Substitutions in a minibinder against a bacterial secondary thiamine-phosphate synthase enzyme

Target sequence: MAWHQHELPLPAMPRGFHLITDRVVRAIPELPSVKAGLLHVFILHTSASLSINENADPDVPVDLEASFNAIAPEQFPYQHTCEGPDDMPAHVKASLLGNSLTIPVRNGRLVLGTWQGIYLCEHRNRGGSRRLMLTLQGESA

Starting binder sequence: SAFEYLLEMDIKQLAYFAERNMRASGASSVAGVTKRAMERIEKRIGARFGPKILKQAKDYLKKNPGLSADEFAARVEEFVRAAQ

Predicted complex (target, then binder):
């Protein structure tokens, strides 16, 4: 049983849903050596999220962003207001979407369905570089 | 390698995505999809492989209007490998 851990800083991305599957895979050079295991992906922030969603149709991330803006609008009587109008909605979205993913690994690859990709969900207008912790655990090949 | 893994995944999905857009358009070829479906396919290629590969793919479709989804994806793979 082997354990591998990497911190992955992401480039700053605009508010929205961004595919990061390739960045995650490239950040784990040990991935090919794992016969069977799990990858845990954890975002180290409270105003951005992770999600598994469709990775093919570019309309999907556009509709996701618009949908979550309707679910957690800036126009609401929040108590937490000192960090600008996008901040508390980002916290709500982060709680709804979550901050971690667990993805099966088999024969050195992520076990993702044809349409599944890993999204960074950036909820802030100027969120900056977000950091992930990647933990790979599994049986070596 | 990561390159081989990611390329294999991306090309397989491109074939499925092109086929889905053909069915949604009632088209018998990739070149025959609706304007909006073509925009989706092109945006995906540009996002995954960049503007050089996108231009090659667009130019190839203009010269080859009868391509199936699988034939198109295979040619895009060739363009990506040649650019390495």
């Amino acid at each position: 049983m082997a354990w591998h851990q990497h911190e992955l800083p992401l480039p700053a991305m605009p508010r929205g849903f961004h595919l990061i599957t390739d960045r995650v895979v490239r950040a784990i050079p040990e991935l090919p050596s794992v016969k069977a295991g799990l990858l845990h992906v954890f975002i180290l922030h409270t105003s951005a999220s992770l999600s598994i969603n469709e990775n093919a149709d570019p309309d999907v991330p556009v509709d996701l962003e618009a949908s979550f803006n309707a679910i957690a609008p800036e126009q609401f009587p929040y108590q937490h207001t000192c960090e600008g109008p996008d901040d508390m909605p980002a916290h709500v979205k982060a709680s709804l979407l979550g901050n971690s993913l667990t993805i099966p690994v088999r024969n050195g690859r992520l076990v993702l369905g044809t349409w599944q990709g890993i999204y960074l969900c950036e909820h802030r207008n100027r969120g900056g570089s977000r950091r992930l912790m990647l933990t790979l655990q599994g049986e070596s090949a | 390698s990561a390159f081989e893994y990611l390329l294999e995944m991306d090309i397989k999905q491109l074939a499925y995505f092109a086929e889905r857009n053909m069915r949604a358009s009632g088209a018998s070829s990739v070149a025959g999809v609706t304007k909006r479906a073509m925009e989706r396919i092109e945006k995906r290629i540009g996002a995954r492989f960049g503007p050089k590969i996108l231009k090659q793919a667009k130019d190839y479709l203009k010269k080859n209007p009868g391509l199936s989804a699988d034939e198109f994806a295979a040619r895009v793979e060739e363009f990506v490998r040649a650019a390495q």

The target was a bacterial secondary thiamine-phosphate synthase enzyme, and the site combined a helical patch (Asp22, Val25 and Arg26), the stretch from Glu54 to Asp59, and the loop residues Arg109, Leu110, Thr114 and Trp115. The 84-residue binder lay across this surface with its first helix, while basic residues of its second helix faced target Asn55, Pro58 and Asp59. All structures and outcomes were computed, and none was measured. Each trial made one substitution in the best design so far and was compared with that design.

In trial 1, the Y5A variant was predicted to bind far more weakly than the starting design. Binder Tyr5, in the first helix, had rested against target Val25 and Arg109 and hydrogen-bonded to the backbone of Leu110. Alanine lacks both the ring and the hydroxyl, and the variant could not be placed reliably on the target.

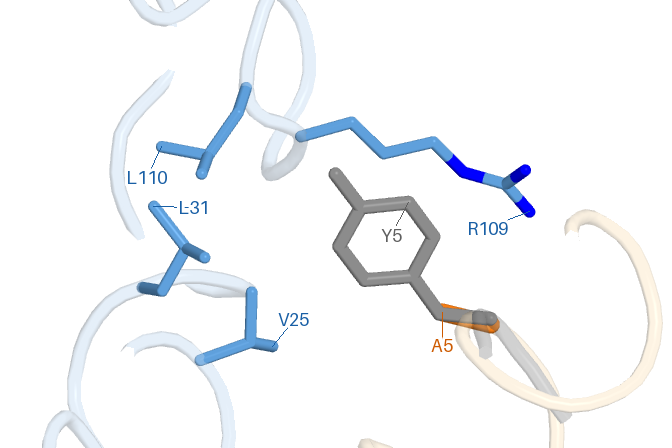
Y5A near target Val25, Leu31, Arg109 and Leu110, with the old side chain in gray, the new one in orange and target residues in blue. These views use one predicted model apiece and draw its polar contacts as dashes; the text follows the consensus of the predictions, so the two can differ.

For the F17K variant of trial 2, binding was expected to be much weaker. Binder Phe17, also in the first helix, had contacted target Ala56, Asp57, Pro58 and Trp115. No dependable complex emerged with lysine, suggesting that a flexible, charged side chain could not replace the ring, even with an aspartate nearby.

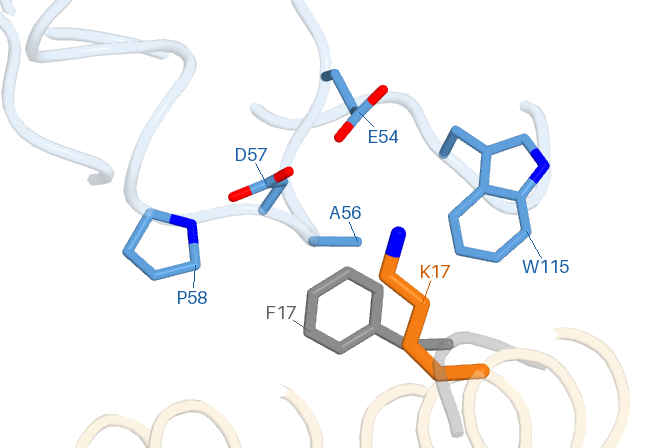
F17K with target Glu54, Ala56, Asp57, Pro58 and Trp115.

Once R48G was introduced in trial 3, the modelled interaction weakened sharply. Binder Arg48, in the second helix, had donated a hydrogen bond to the backbone of target Asn55. Glycine removed that side chain and may also have loosened the helix, but the variant's placement was too uncertain to separate these effects.

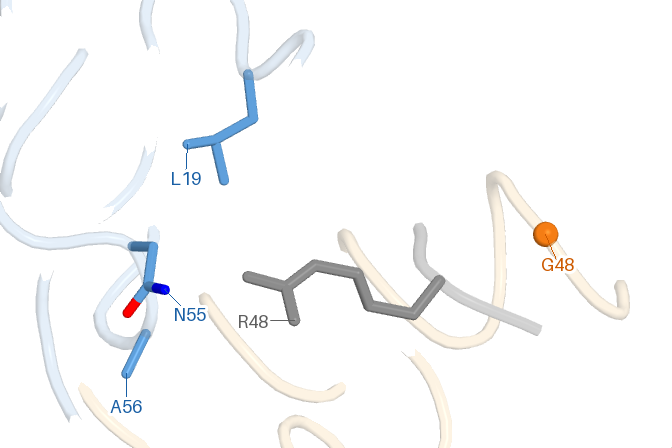
R48G, laid onto the earlier design's pose, with target Leu19, Asn55 and Ala56.

Incorporating Y5L in trial 4 greatly reduced predicted affinity, and no well-defined binding mode remained. Leucine is hydrophobic but cannot reproduce the hydrogen bond from binder Tyr5 to target Leu110. Nonpolar character alone was apparently insufficient beside target Val25 and Arg109.

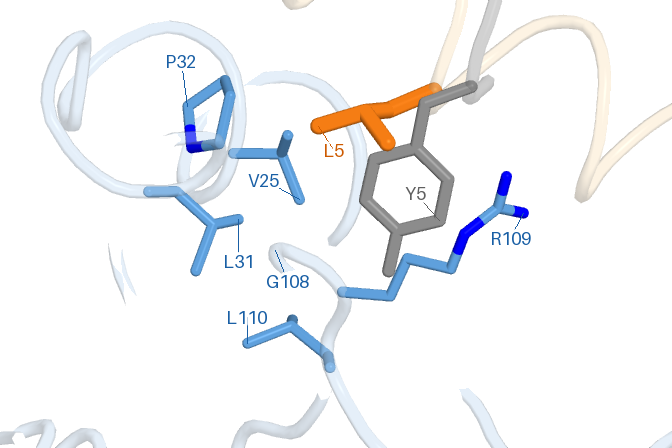
Y5L beside target Val25, Leu31, Arg109 and Leu110.

Computed affinity after Y5M, in trial 5, was also greatly reduced, and the binder's position was again unresolved. Methionine is longer and more adaptable than leucine, but it too lacks the flat ring and hydrogen-bond donor that tyrosine had offered the target. The starting design remained the best so far.

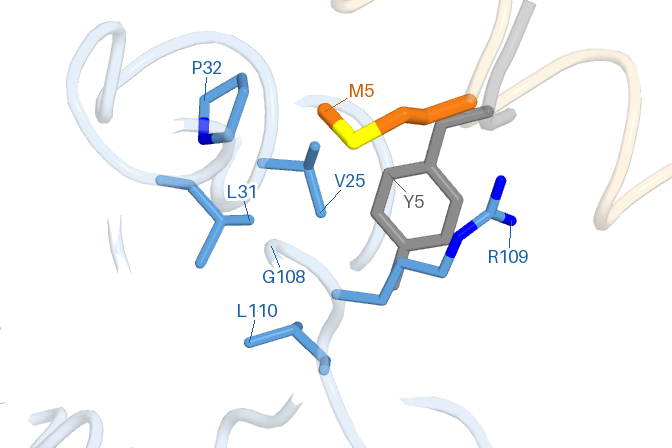
Y5M among target Val25, Pro32, Gly108, Arg109 and Leu110.

With Q13L in trial 6, predicted binding improved greatly relative to the starting design. Binder Gln13, in the first helix, had touched target Asn55, Ala56 and Trp115, with hydrogen bonds to Asn55 and the Thr114 backbone. Leucine gave up those bonds and nestled against the same residues. A nonpolar side chain probably suited the neighbourhood of Ala56 and Trp115 better than an amide, whose hydrogen bonds must repay the cost of shedding water. Q13L was carried forward.

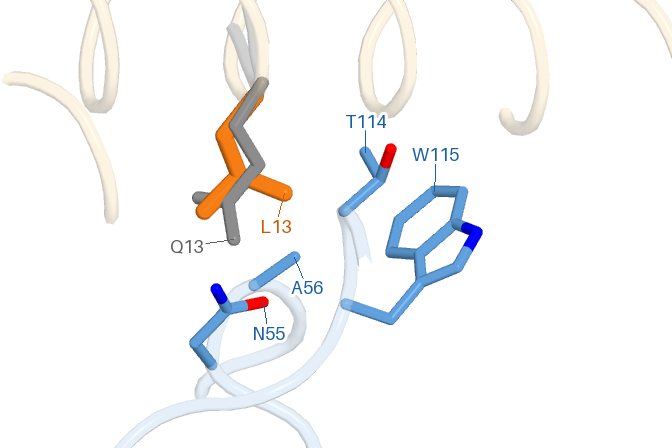
Q13L with target Asn55, Ala56, Thr114 and Trp115.

In trial 7, the Y5Q variant was predicted to bind much more weakly than the best design so far. Glutamine still touched target Arg109 and formed a hydrogen bond to the Gly108 backbone, but the contacts with Val25 and Leu110 were gone. Binder Met9 also lost its contact with target Thr21. A different backbone hydrogen bond thus seemed a poor exchange for the fit of tyrosine.

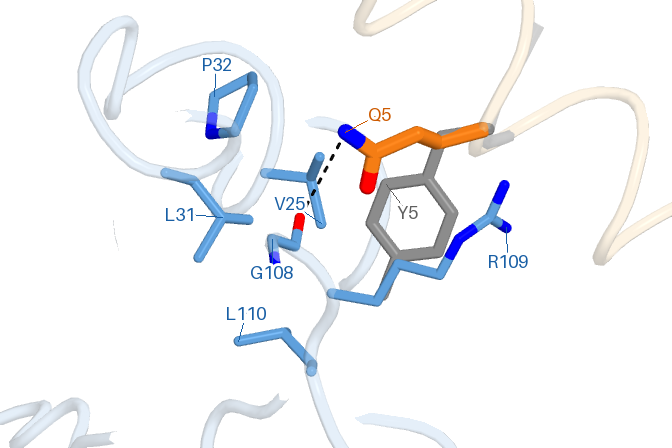
Y5Q near target Val25, Gly108, Arg109 and Leu110.

For the R40K variant of trial 8, binding was expected to be stronger. In the best design so far, Arg40 of the binder's second helix formed salt bridges with target Asp57 and Asp59. Lysine preserved these and also lay against Asp57 and Pro58. Its slimmer end may have let it settle closer to this acidic surface while keeping the complementary charge. R40K was retained alongside Q13L.

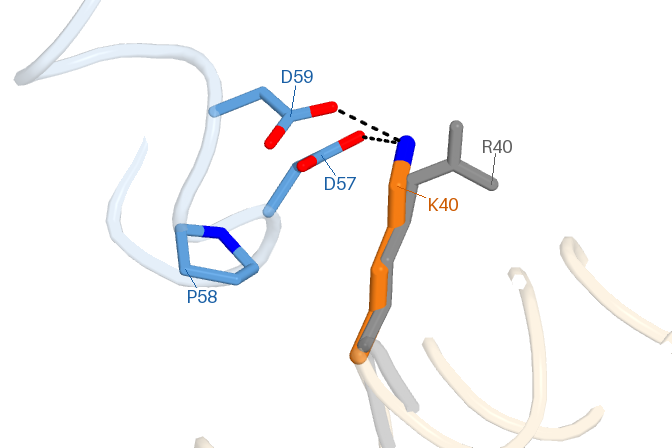
R40K with target Asp57, Pro58 and Asp59.

Once R81K was introduced in trial 9, the modelled interaction persisted essentially unaltered. Binder position 81 lay in the fourth helix, where neither arginine nor lysine made lasting contact with the target. The result was consistent with a conservative exchange away from the interface, and it was not kept.

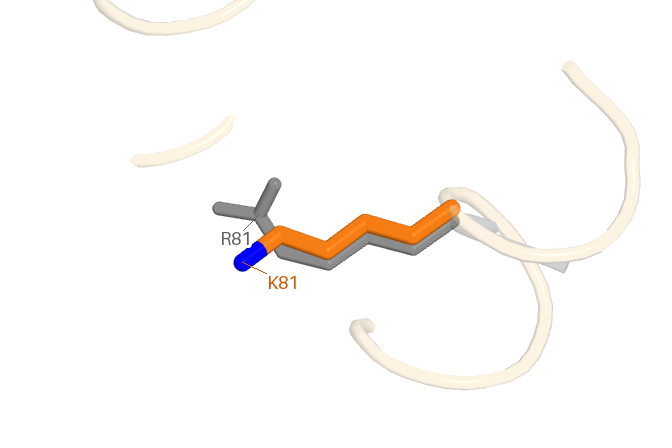
R81K, with no target residue close enough to be drawn.

Incorporating K40L in trial 10 reduced predicted affinity severely. Leucine still met target Pro58, and binder Phe17 gained a contact with that proline, but the salt bridges to target Asp57 and Asp59 disappeared. Together with trial 8, this suggested that packing at position 40 helped only when accompanied by a positive charge.

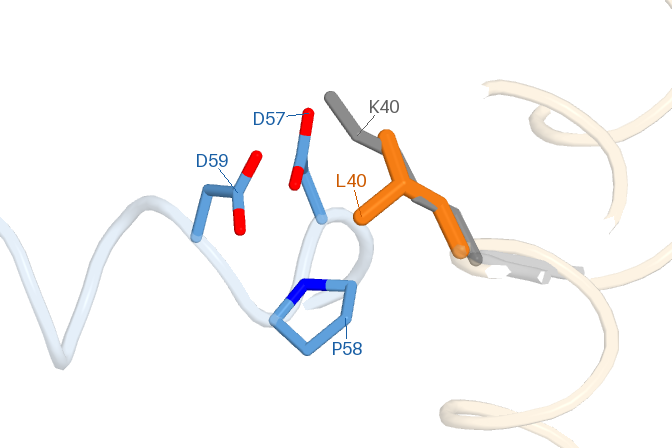
K40L beside target Asp57, Pro58 and Asp59.

Computed affinity after R20L, in trial 11, was reduced. Binder Arg20, in the first helix, had paired with target Glu54 while leaning on Trp115. Leucine maintained the tryptophan contact but could not form the salt bridge, whose loss was the likely cause of the decline. Arg20 stayed in place.

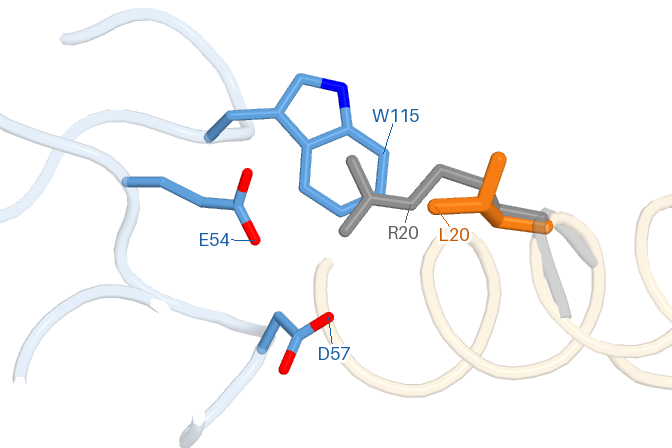
R20L with target Glu54, Asp57 and Trp115.

With F17V in trial 12, predicted binding deteriorated greatly relative to the best design so far. There, binder Phe17 contacted target Ala56, Asp57 and Trp115, whereas valine reached only Ala56. Binder Leu13 also parted from target Ala56 and Thr114, so the small, branched side chain appeared to disturb the packing a helical turn away. A new hydrogen bond from binder Arg44 to the backbone of target Asn55 did not compensate.

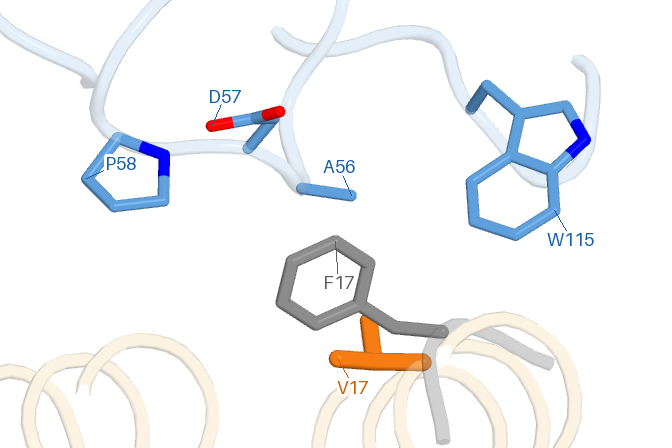
F17V near target Ala56, Asp57, Pro58 and Trp115.

In trial 13, the F17L variant was likewise predicted to bind far more weakly. Although larger than valine, leucine also touched only target Ala56. Binder Leu13 lost target Thr114, and binder Arg44 lost its packing against target Ala56 while gaining a hydrogen bond to the Asn55 backbone. The lysine, valine and leucine results together implied that position 17 needed the reach and flat face of an aromatic ring to engage target Trp115.

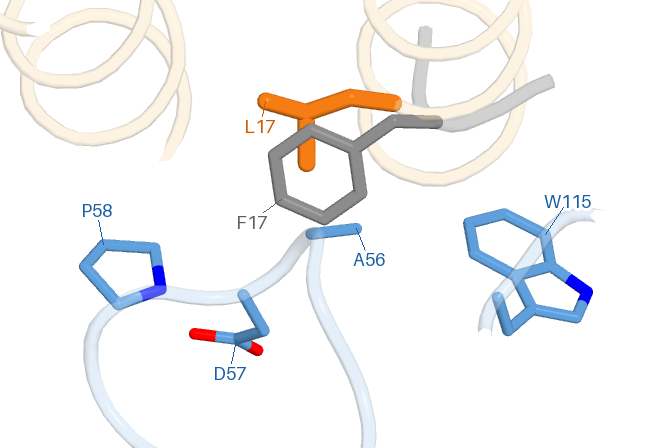
F17L with target Ala56, Asp57, Pro58 and Trp115.

For the T34S variant of trial 14, binding was expected to be on par with that of the best design so far. Position 34 sat in a binder loop, and neither threonine nor serine engaged the target consistently. The hydrogen bond between binder Arg44 and the backbone of target Asn55 appeared here too, without evident benefit. Thr34 was kept.

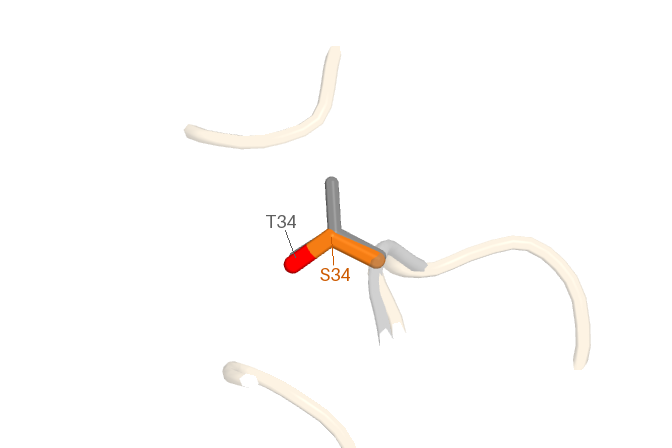
T34S, with no target residue near enough to be shown.

Once Y5A was introduced again in trial 15, now in the Q13L/R40K design, the modelled interaction weakened drastically. This time the complex could be interpreted: alanine touched target Arg109 but lost Val25 and the hydrogen bond to Leu110. As with Y5Q, binder Met9 came away from target Thr21. The gains elsewhere had evidently not made tyrosine dispensable.

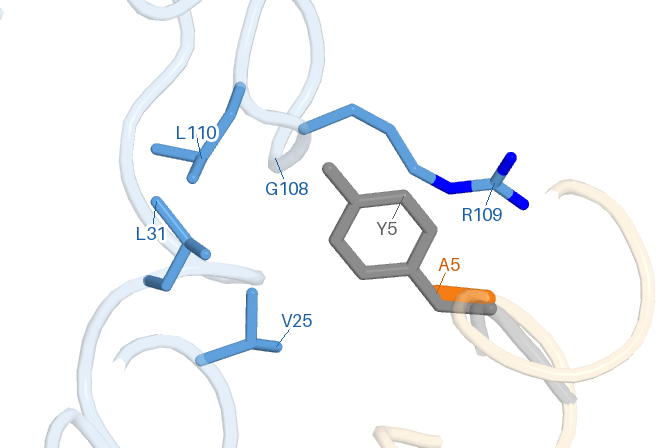
Y5A beside target Val25, Leu31, Gly108, Arg109 and Leu110.

Incorporating R44F in trial 16 raised predicted affinity. Binder Arg44, in the second helix, had lain against target Ala56 and hydrogen-bonded to its backbone, and phenylalanine kept only the packing. Meanwhile, binder Arg48 exchanged a salt bridge with target Asp22 for the hydrogen bond to the Asn55 backbone seen in the starting design. A nonpolar cover for Ala56 or the shift of Arg48 may have helped, although the contacts alone did not settle the cause. R44F was retained.

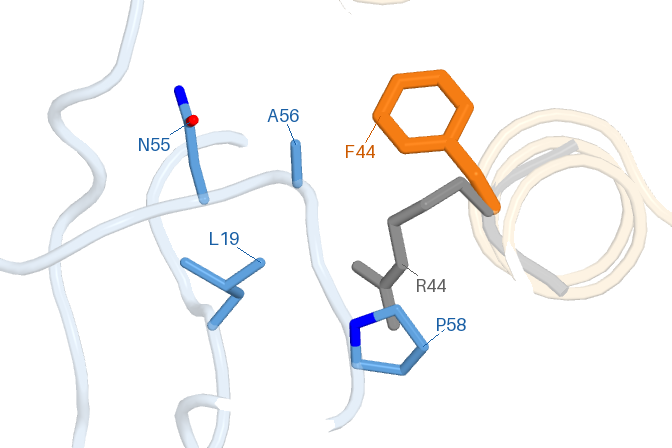
R44F with target Leu19, Asn55, Ala56 and Pro58.

The best design overall was Q13L/R40K/R44F, which was predicted to bind far better than the starting design and had a confidently modelled interface.

Final binder sequence: SAFEYLLEMDIKLLAYFAERNMRASGASSVAGVTKRAMEKIEKFIGARFGPKILKQAKDYLKKNPGLSADEFAARVEEFVRAAQ

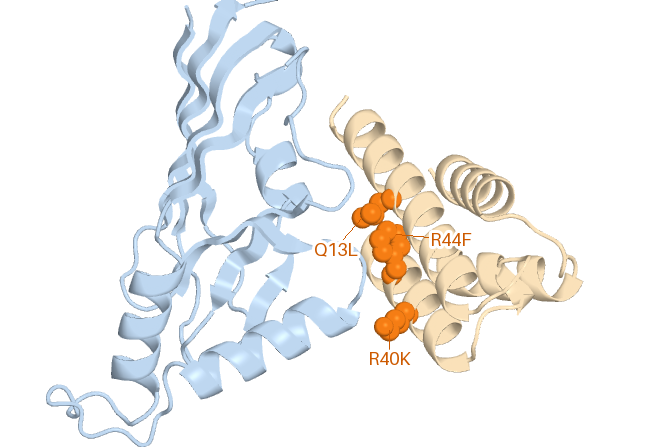
The whole final complex, with the target in pale blue, the binder in pale orange and the Q13L/R40K/R44F side chains as orange spheres.

Against this target, the predictions favored a first helix with aromatic anchors at binder positions 5 and 17. Tyrosine at position 5 combined packing against target Val25 and Arg109 with a hydrogen bond to the Leu110 backbone. Phenylalanine at position 17 and leucine at position 13 covered the surface around target Ala56 and Trp115, and phenylalanine at position 44 met Ala56 from the second helix. At positions 13 and 44, these nonpolar residues were preferred even at the cost of hydrogen bonds.

Around this patch, the predictions favored basic binder residues: arginine at position 20 for target Glu54, lysine over arginine at position 40 for target Asp57 and Asp59, and arginine over glycine at position 48 for the backbone of target Asn55. Binder Leu6, Glu8, Met9, Tyr16, Arg36 and Lys43 also contacted the target but were not varied, while conservative changes at positions 34 and 81 made little difference. The changes to avoid, by these predictions, were replacing the rings at positions 5 and 17 with non-aromatic side chains, trading the charge at position 20 or 40 for leucine, and placing glycine at position 48.